# Designing a minibinder along a strand edge of CcmA

An exposed β-strand offers backbone hydrogen bonds that almost any sequence could make. The chemical problem is to pair with it while fitting the oily and charged side chains nearby. Here the target is the cell shape determination protein CcmA from Pseudomonadota, and the binder has 82 residues. All structures and binding effects below are computed, and none has been tested experimentally.

Target: MGEFATVIGPEAVFTGAFQGKDNYVVHGRVEGRCDLDGTLFLGERGRWEGDITAANVVIAGEVRGDVTAREKLELAASARIRGNIKSPVIAMAEGAALDGKVDMAQAPQLTRFSEKREPQGNSD

Starting binder: SLNRFEKIIKELEEKLKKGEKKLRIRLVFKGEKGESELIFLINPKSFKEKYSSAEAYMEKAASILSPEVLANIIDISIEELN

Predicted starting complex, target first:
């Protein structure tokens, strides 16, 4: 954790976006996207639907969406991800599950516009 | 394909038979602007409860790599921790 963190408790349900330089600890449910210059920690009870982009990402809960960490992605044994992951450094504990692929890192092209700018363009 | 993993599968098999130390498989691949690494952490004590063989494990591990990552693997190594 950094110096400062926003905590979403286990019974909370949030729909929206997280952005900025702060760190977030999520134990509840989120439907939305994340674009942080800091760290996102998703606890074992955390459930995230949507894409995550941050400098560092630690997953112990469930994600349905793509995860991009610009520096490091850590998957705890309890982590469950349905989507693709991308990071210069990925550490995956025994037990973690990924229903998706590890993609090529693109750190210099990582911007806040890398999220779903056109999320339904391919659905048709 | 899995053929390039044959050496690491044999090494993993040998180290799992010892069953003494935690293991780290480090896979390095070339991206557009530099090298990336993927680290798999393995505990021999719990491995047999989750996977039938070193080959079965490596098949699952390889299955999560995109074709582009597979084509750009630079190094695969395994080491014993502490």
């Amino acid at each position: 954790m950094g110096e400062f963190a926003t905590v979403i408790g286990p019974e909370a349900v949030f729909t929206g976006a997280f952005q900025g330089k702060d760190n977030y600890v999520v134990h509840g449910r989120v439907e939305g996207r994340c674009d942080l210059d800091g760290t996102l920690f998703l606890g074992e009870r955390g459930r995230w639907e949507g894409d995550i982009t941050a400098a560092n990402v630690v997953i112990a809960g469930e994600v349905r969406g793509d995860v991009t960490a610009r520096e490091k992605l850590e998957l705890a044994a309890s982590a469950r991800i349905r989507g693709n992951i991308k990071s210069p450094v990925i550490a995956m504990a025994e037990g973690a599950a990924l229903d998706g692929k590890v993609d090529m890192a693109q750190a210099p092209q990582l911007t806040r516009f890398s999220e779903k700018r056109e999320p339904q363009g391919n659905s048709d | 394909s899995l053929n390039r993993f044959e050496k690491i599968i044999k090494e993993l098999e040998e180290k799992l038979k010892k069953g003494e130390k935690k293991l780290r498989i480090r896979l390095v691949f070339k991206g557009e602007k530099g090298e990336s690494e993927l680290i798999f952490l393995i505990n021999p004590k719990s491995f047999k409860e989750k996977y039938s063989s070193a080959e079965a494990y490596m098949e699952k591990a390889a299955s999560i790599l995109s074709p582009e990552v597979l084509a750009n693997i630079i190094d695969i190594s395994i080491e014993e921790l502490n």

The binder's second strand pairs with target P88, I90, M92 and E94, while its third helix meets target V102. Each step makes replacements in the parent, the best design so far. In the discussion, residues numbered 88 and above belong to the target.

## Around target M104 and V102

Binder G31, in the first strand, only grazes target M104. Is G31S predicted to be the better binder? No, it is comparable, and the parent stays. Serine makes the same glancing contact and seems to add little.

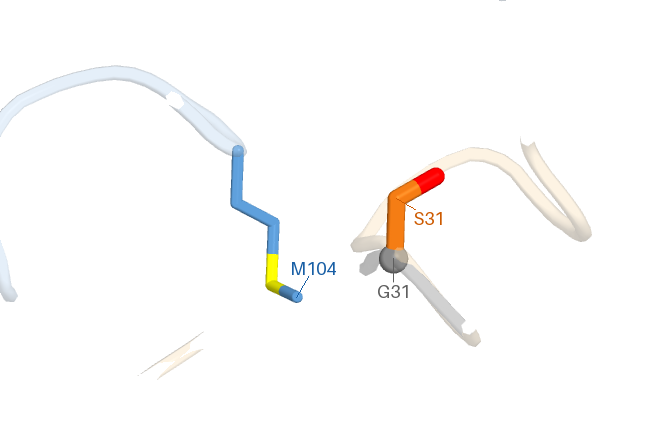
G31S near target M104, with the old binder laid onto the new pose; close-ups show old side chains gray, new ones orange and target residues blue. The close-ups each come from a single predicted structure, whose polar contacts are dashed; the text counts only contacts that most of the models share.

Loop residue L65 rests against target V102, and E68, in the fourth helix, against M104. With L65N/E68Q, would predicted binding suffer? Yes, severely, so both are dropped. The variant has no reliable pose. Losing leucine's fit against valine is a plausible cause, though E68Q could contribute.

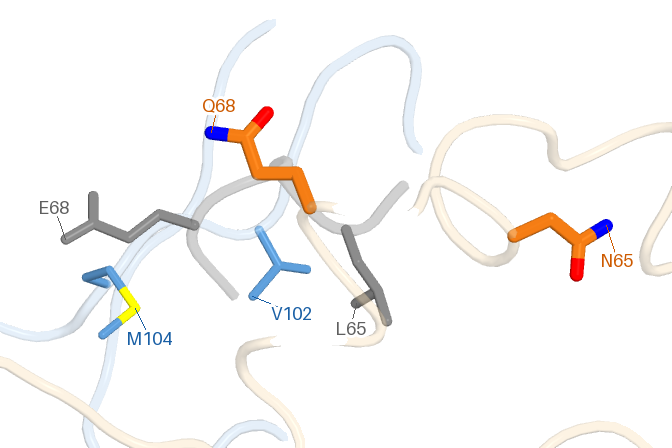
L65N/E68Q with target V102 and M104, the variant laid onto the earlier design's pose.

I64, in the third helix, nestles against target M92, L98 and V102 and forms a backbone hydrogen bond with V102. Before I64F goes on an order sheet, is it expected to hurt binding? No, it helps, and becomes the parent. Phenylalanine keeps those contacts and may fill this oily patch more fully. Elsewhere, binder S36 and L38 gain contact with M104 as E68 and V69 lose it, and L38 also reaches M92.

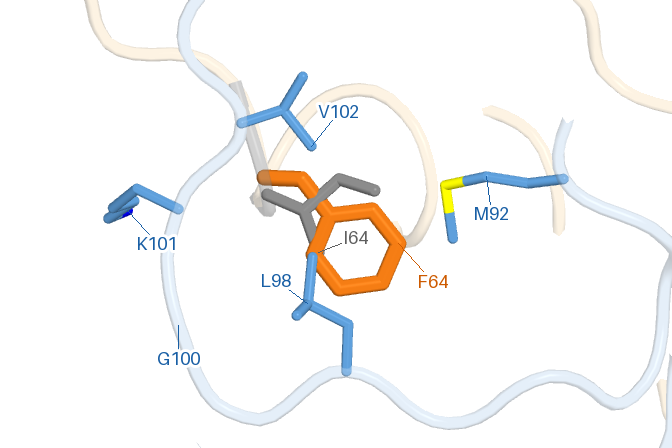
I64F among target M92, L98, G100, K101 and V102.

## The paired strand and its flanks

Loop residue K33 brushes target Q106, second-strand F40 lies against M92, and L65 against V102. Does K33N/F40W/L65M hold on as well in the model? No, far less well, and it is discarded. No dependable pose emerges. Tryptophan may be too bulky, or methionine a poor stand-in for leucine, but the replacements cannot be separated.

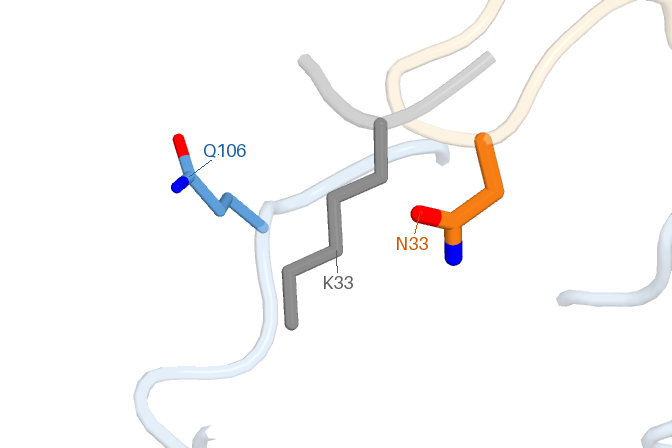
K33N beside target Q106.

Along the second strand, E35 skims target Q106, E37 pairs with the backbone of P88 and I90, and F40 leans on M92. Is predicted binding enhanced by E35K/E37Q/F40L? Yes, and all three carry forward. K35 and Q37 behave like their predecessors, while L40 hardly reaches M92. Binder V69 regains M104 and L38 loses M92. These contacts do not explain the gain.

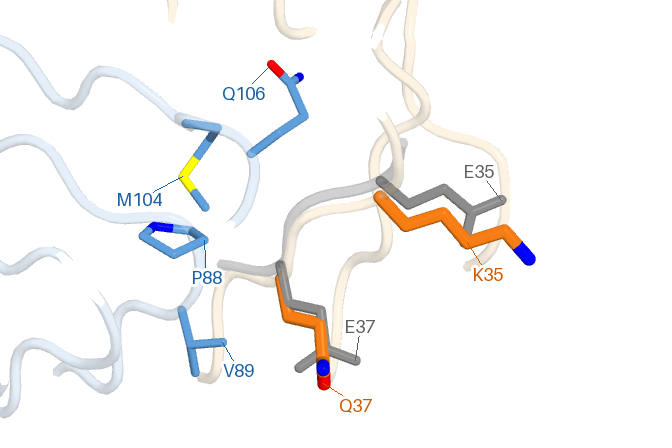
E37Q and E35K with target P88, V89, M104 and Q106.

## The helices facing target E94 and M104

K50, in the second helix, forms a salt bridge with target E94, hydrogen-bonds to its backbone and touches both E94 and G95. N72, in the fourth helix, has no lasting target contact. Is K50R/N72Q predicted to bind better? Yes, and it becomes the parent. R50 keeps the salt bridge and G95 contact, Q72 stays uninvolved, and binder G34 gains a backbone hydrogen bond to Q106. Arginine's broad charged group may suit the glutamate, though its contribution is not isolated.

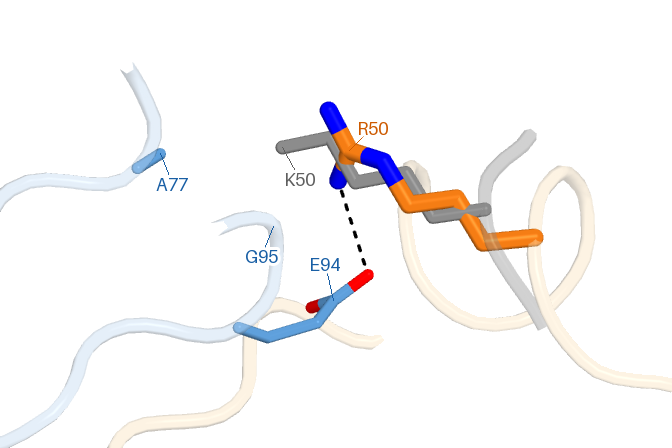
K50R with target A77, E94 and G95.

A61, in the third helix, makes no consistent target contact, and V69 sits against M104. Would A61I/V69N weaken modeled binding? No, binding improves, and both are kept. I61 just reaches M92. N69 still lies against M104 and adds a hydrogen bond to its backbone, which valine's side chain cannot make. Either could account for the gain.

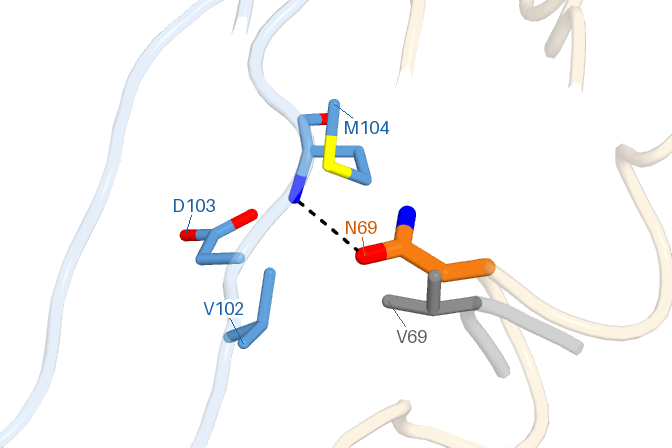
V69N beside target V102, D103 and M104.

Loop residue N43 makes a backbone hydrogen bond to target E94, while F64 now contacts L98 and V102. Should we expect N43D/F64I to hurt binding? No, it is essentially neutral, and the parent stands. D43 keeps the bond, and I64 covers M92 as well as L98 and V102. The ring seems dispensable in this parent, unless the two replacements offset each other.

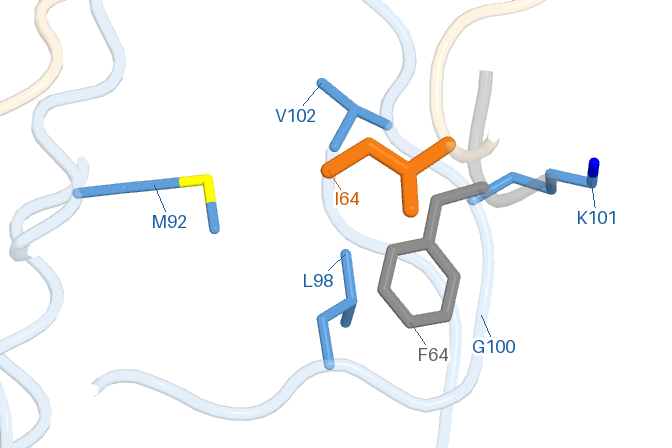
F64I among target M92, L98, G100, K101 and V102.

## The loop beside target Q106

Binder K33 now rests on target Q106 and makes a backbone hydrogen bond to it. Is K33L predicted to hold on as well? Yes, just as well, so lysine stays. Leucine preserves both interactions, suggesting that the positive charge is unnecessary.

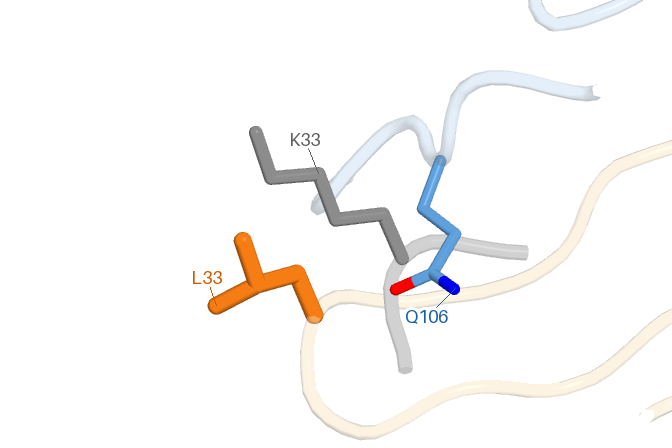
K33L beside target Q106.

K33E reverses the charge at that same Q106 contact. Does it enhance computed binding? No, binding is essentially unaltered, and the parent remains. Glutamate keeps both interactions too. With positive, oily and negative side chains all tolerated, backbone placement probably matters most here.

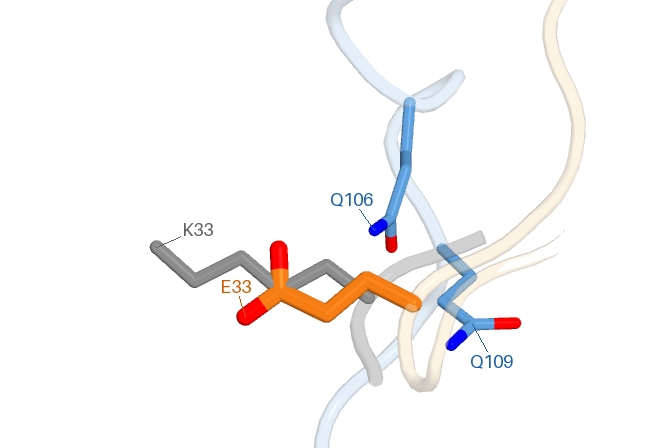
K33E with target Q106 and Q109.

## The third helix and the strand edge

Binder I61 lightly touches target M92, and F64 lies against L98 and V102. Is I61Q/F64L the better binder in the prediction? No, it is comparable and is not adopted. Q61 still grazes M92, and L64 retains the packing and the backbone bond to V102. Position 61 apparently need not be hydrophobic, and several sizable nonpolar residues seem to serve at 64.

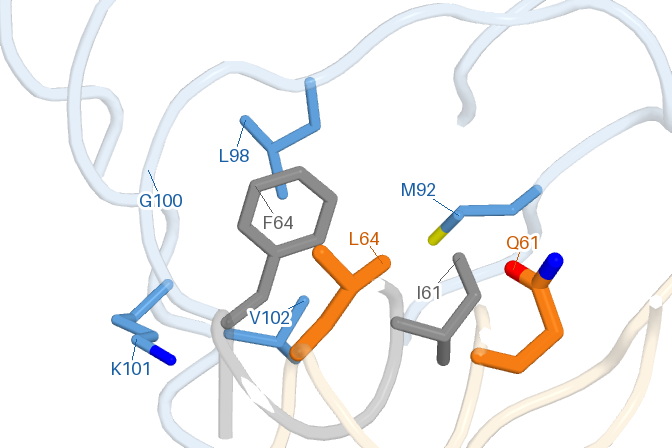
F64L and I61Q with target M92, L98, G100, K101 and V102.

G31 now brushes target Q106, and K35 pairs with the backbone of A107. Second-strand L41 pairs with M92 and E94 while covering A93. Would G31Y/K35T/L41E cost predicted binding? Yes, and the parent is retained. Y31 hydrogen-bonds to the M104 backbone and spreads over M104, A105 and Q106. However, T35 loses A107, binder K33 and G34 lose Q106, and E41 keeps its pairing but leaves A93. Tyrosine may displace the loop, and glutamate may fit poorly near target E94.

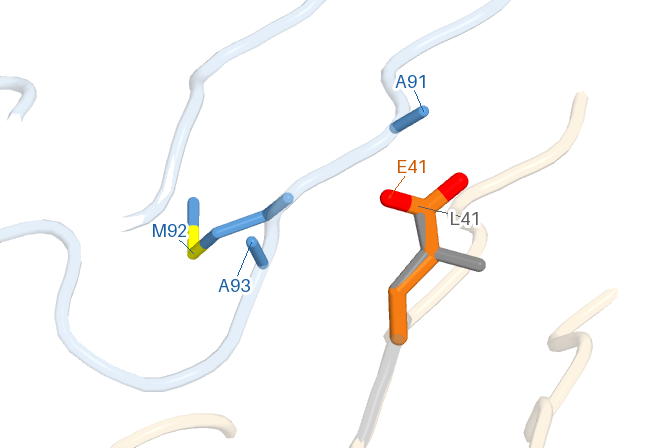
L41E with target A91, M92 and A93.

K35 and Q37 pair through their backbones, the first with target A107 and the second with P88 and I90. Is restoring the original glutamates, K35E/Q37E, expected to hurt binding? No, it is about neutral, so the parent stays. The pairing survives, as suits bonds that need no side chain. This hints that F40L drove the earlier gain, although the parent has since changed.

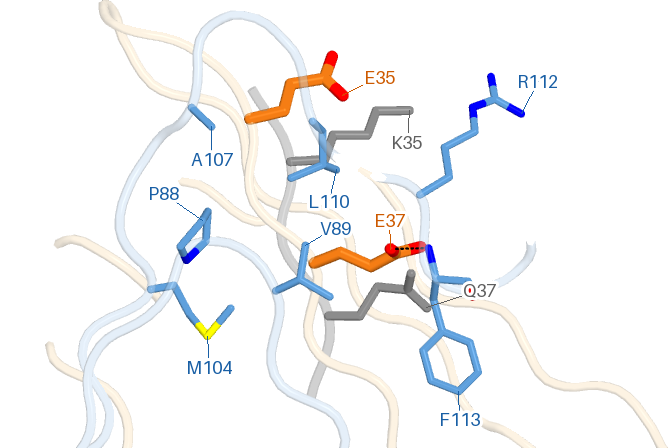
Q37E and K35E with target P88, V89, M104, A107, L110, R112 and F113.

## Side chains near target Q106, M104 and M92

Loop residue E32 makes only slight contact with target Q106. Does E32D hold on as well in the model? Yes, about equally, and it is not carried forward. The shorter D32 gains a backbone hydrogen bond to Q106, apparently worth little in this loop.

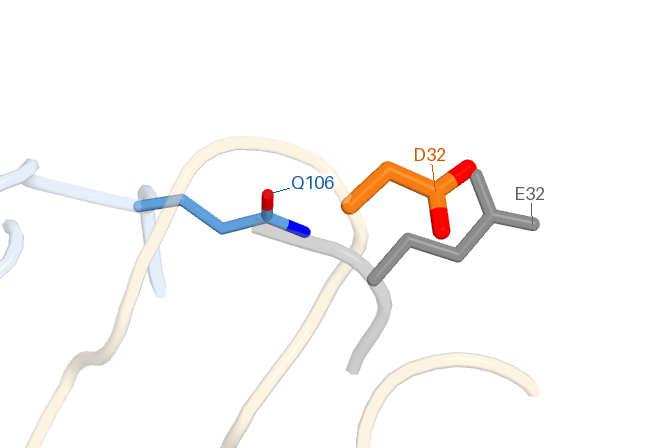
E32D beside target Q106.

First-strand F29 presses against target M104, while L40 scarcely meets M92. Is predicted binding enhanced by F29E/L40Y? No, it is greatly diminished, and both are rejected. The model finds no convincing pose. Glutamate would put a charge against methionine where an aromatic ring sat, and tyrosine may crowd position 40. Either or both could be responsible.

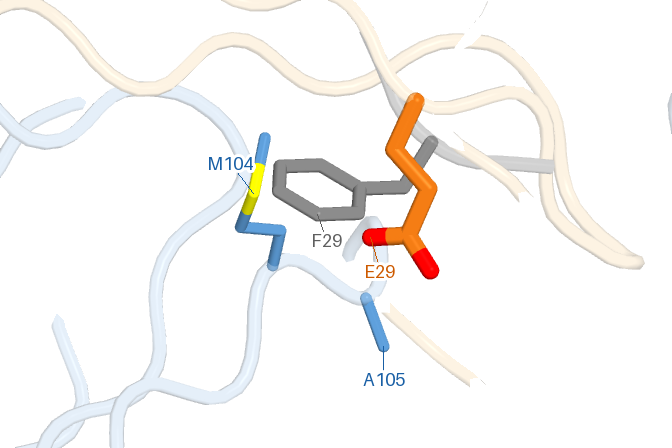
F29E with target M104 and A105.

L41 covers target A93, F64 contacts L98 and V102, and N69 hydrogen-bonds to the M104 backbone. Is L41D/F64S/N69V predicted to bind better? No, worse, so the parent stays. D41 and S64 keep their backbone bonds but lose their packing, and V69 touches M104 without the hydrogen bond. Binder L38 regains M92. Backbone pairing alone seems insufficient, though no single replacement can be blamed.

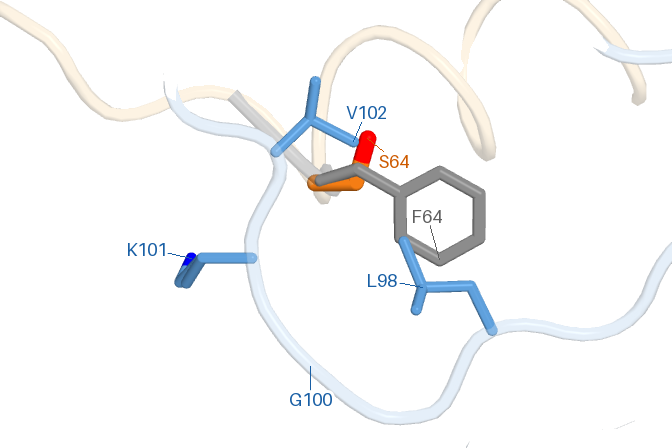
F64S with target L98, G100, K101 and V102, the old binder laid onto the new pose.

## What this target wants

The best design carries E35K/E37Q/F40L/K50R/A61I/I64F/V69N/N72Q. It is predicted to bind far better than the start, with a confidently modeled interface.

Final binder: SLNRFEKIIKELEEKLKKGEKKLRIRLVFKGEKGKSQLILLINPKSFKERYSSAEAYMEKIASFLSPENLAQIIDISIEELN

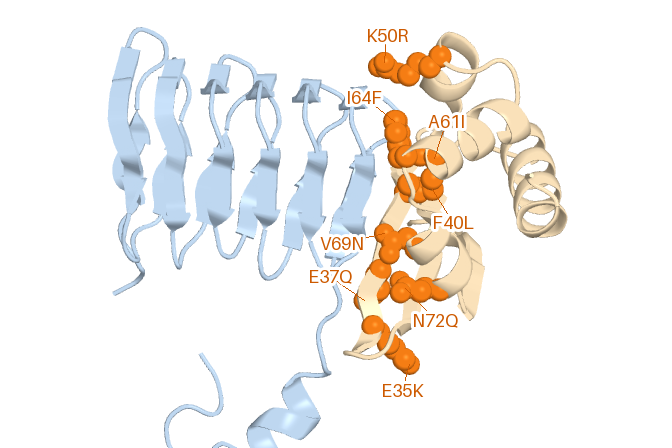
The final complex, with the target pale blue, the binder pale orange and side chains that differ from the start as orange spheres.

The predictions favor backbone pairing from binder positions 35, 37, 39 and 41, backed by nonpolar side chains: L38 on target I90 and M104, I39 on A91, L41 on A93, F29 on M104 and L65 on V102. Position 64 suits phenylalanine, leucine or isoleucine against L98 and V102. The favored polar partners are arginine at 50 for target E94 and asparagine at 69 for the M104 backbone, though each arrived with a companion replacement. Positions 32, 33, 35, 37, 43 and 61 appear more forgiving.

The models argue for caution with acids at 29 or 41, serine at 64, tyrosine at 31, tryptophan or tyrosine at 40, and asparagine or methionine at 65, all seen only in combinations. Overall, they favor keeping the strand paired and the target's oily side chains covered.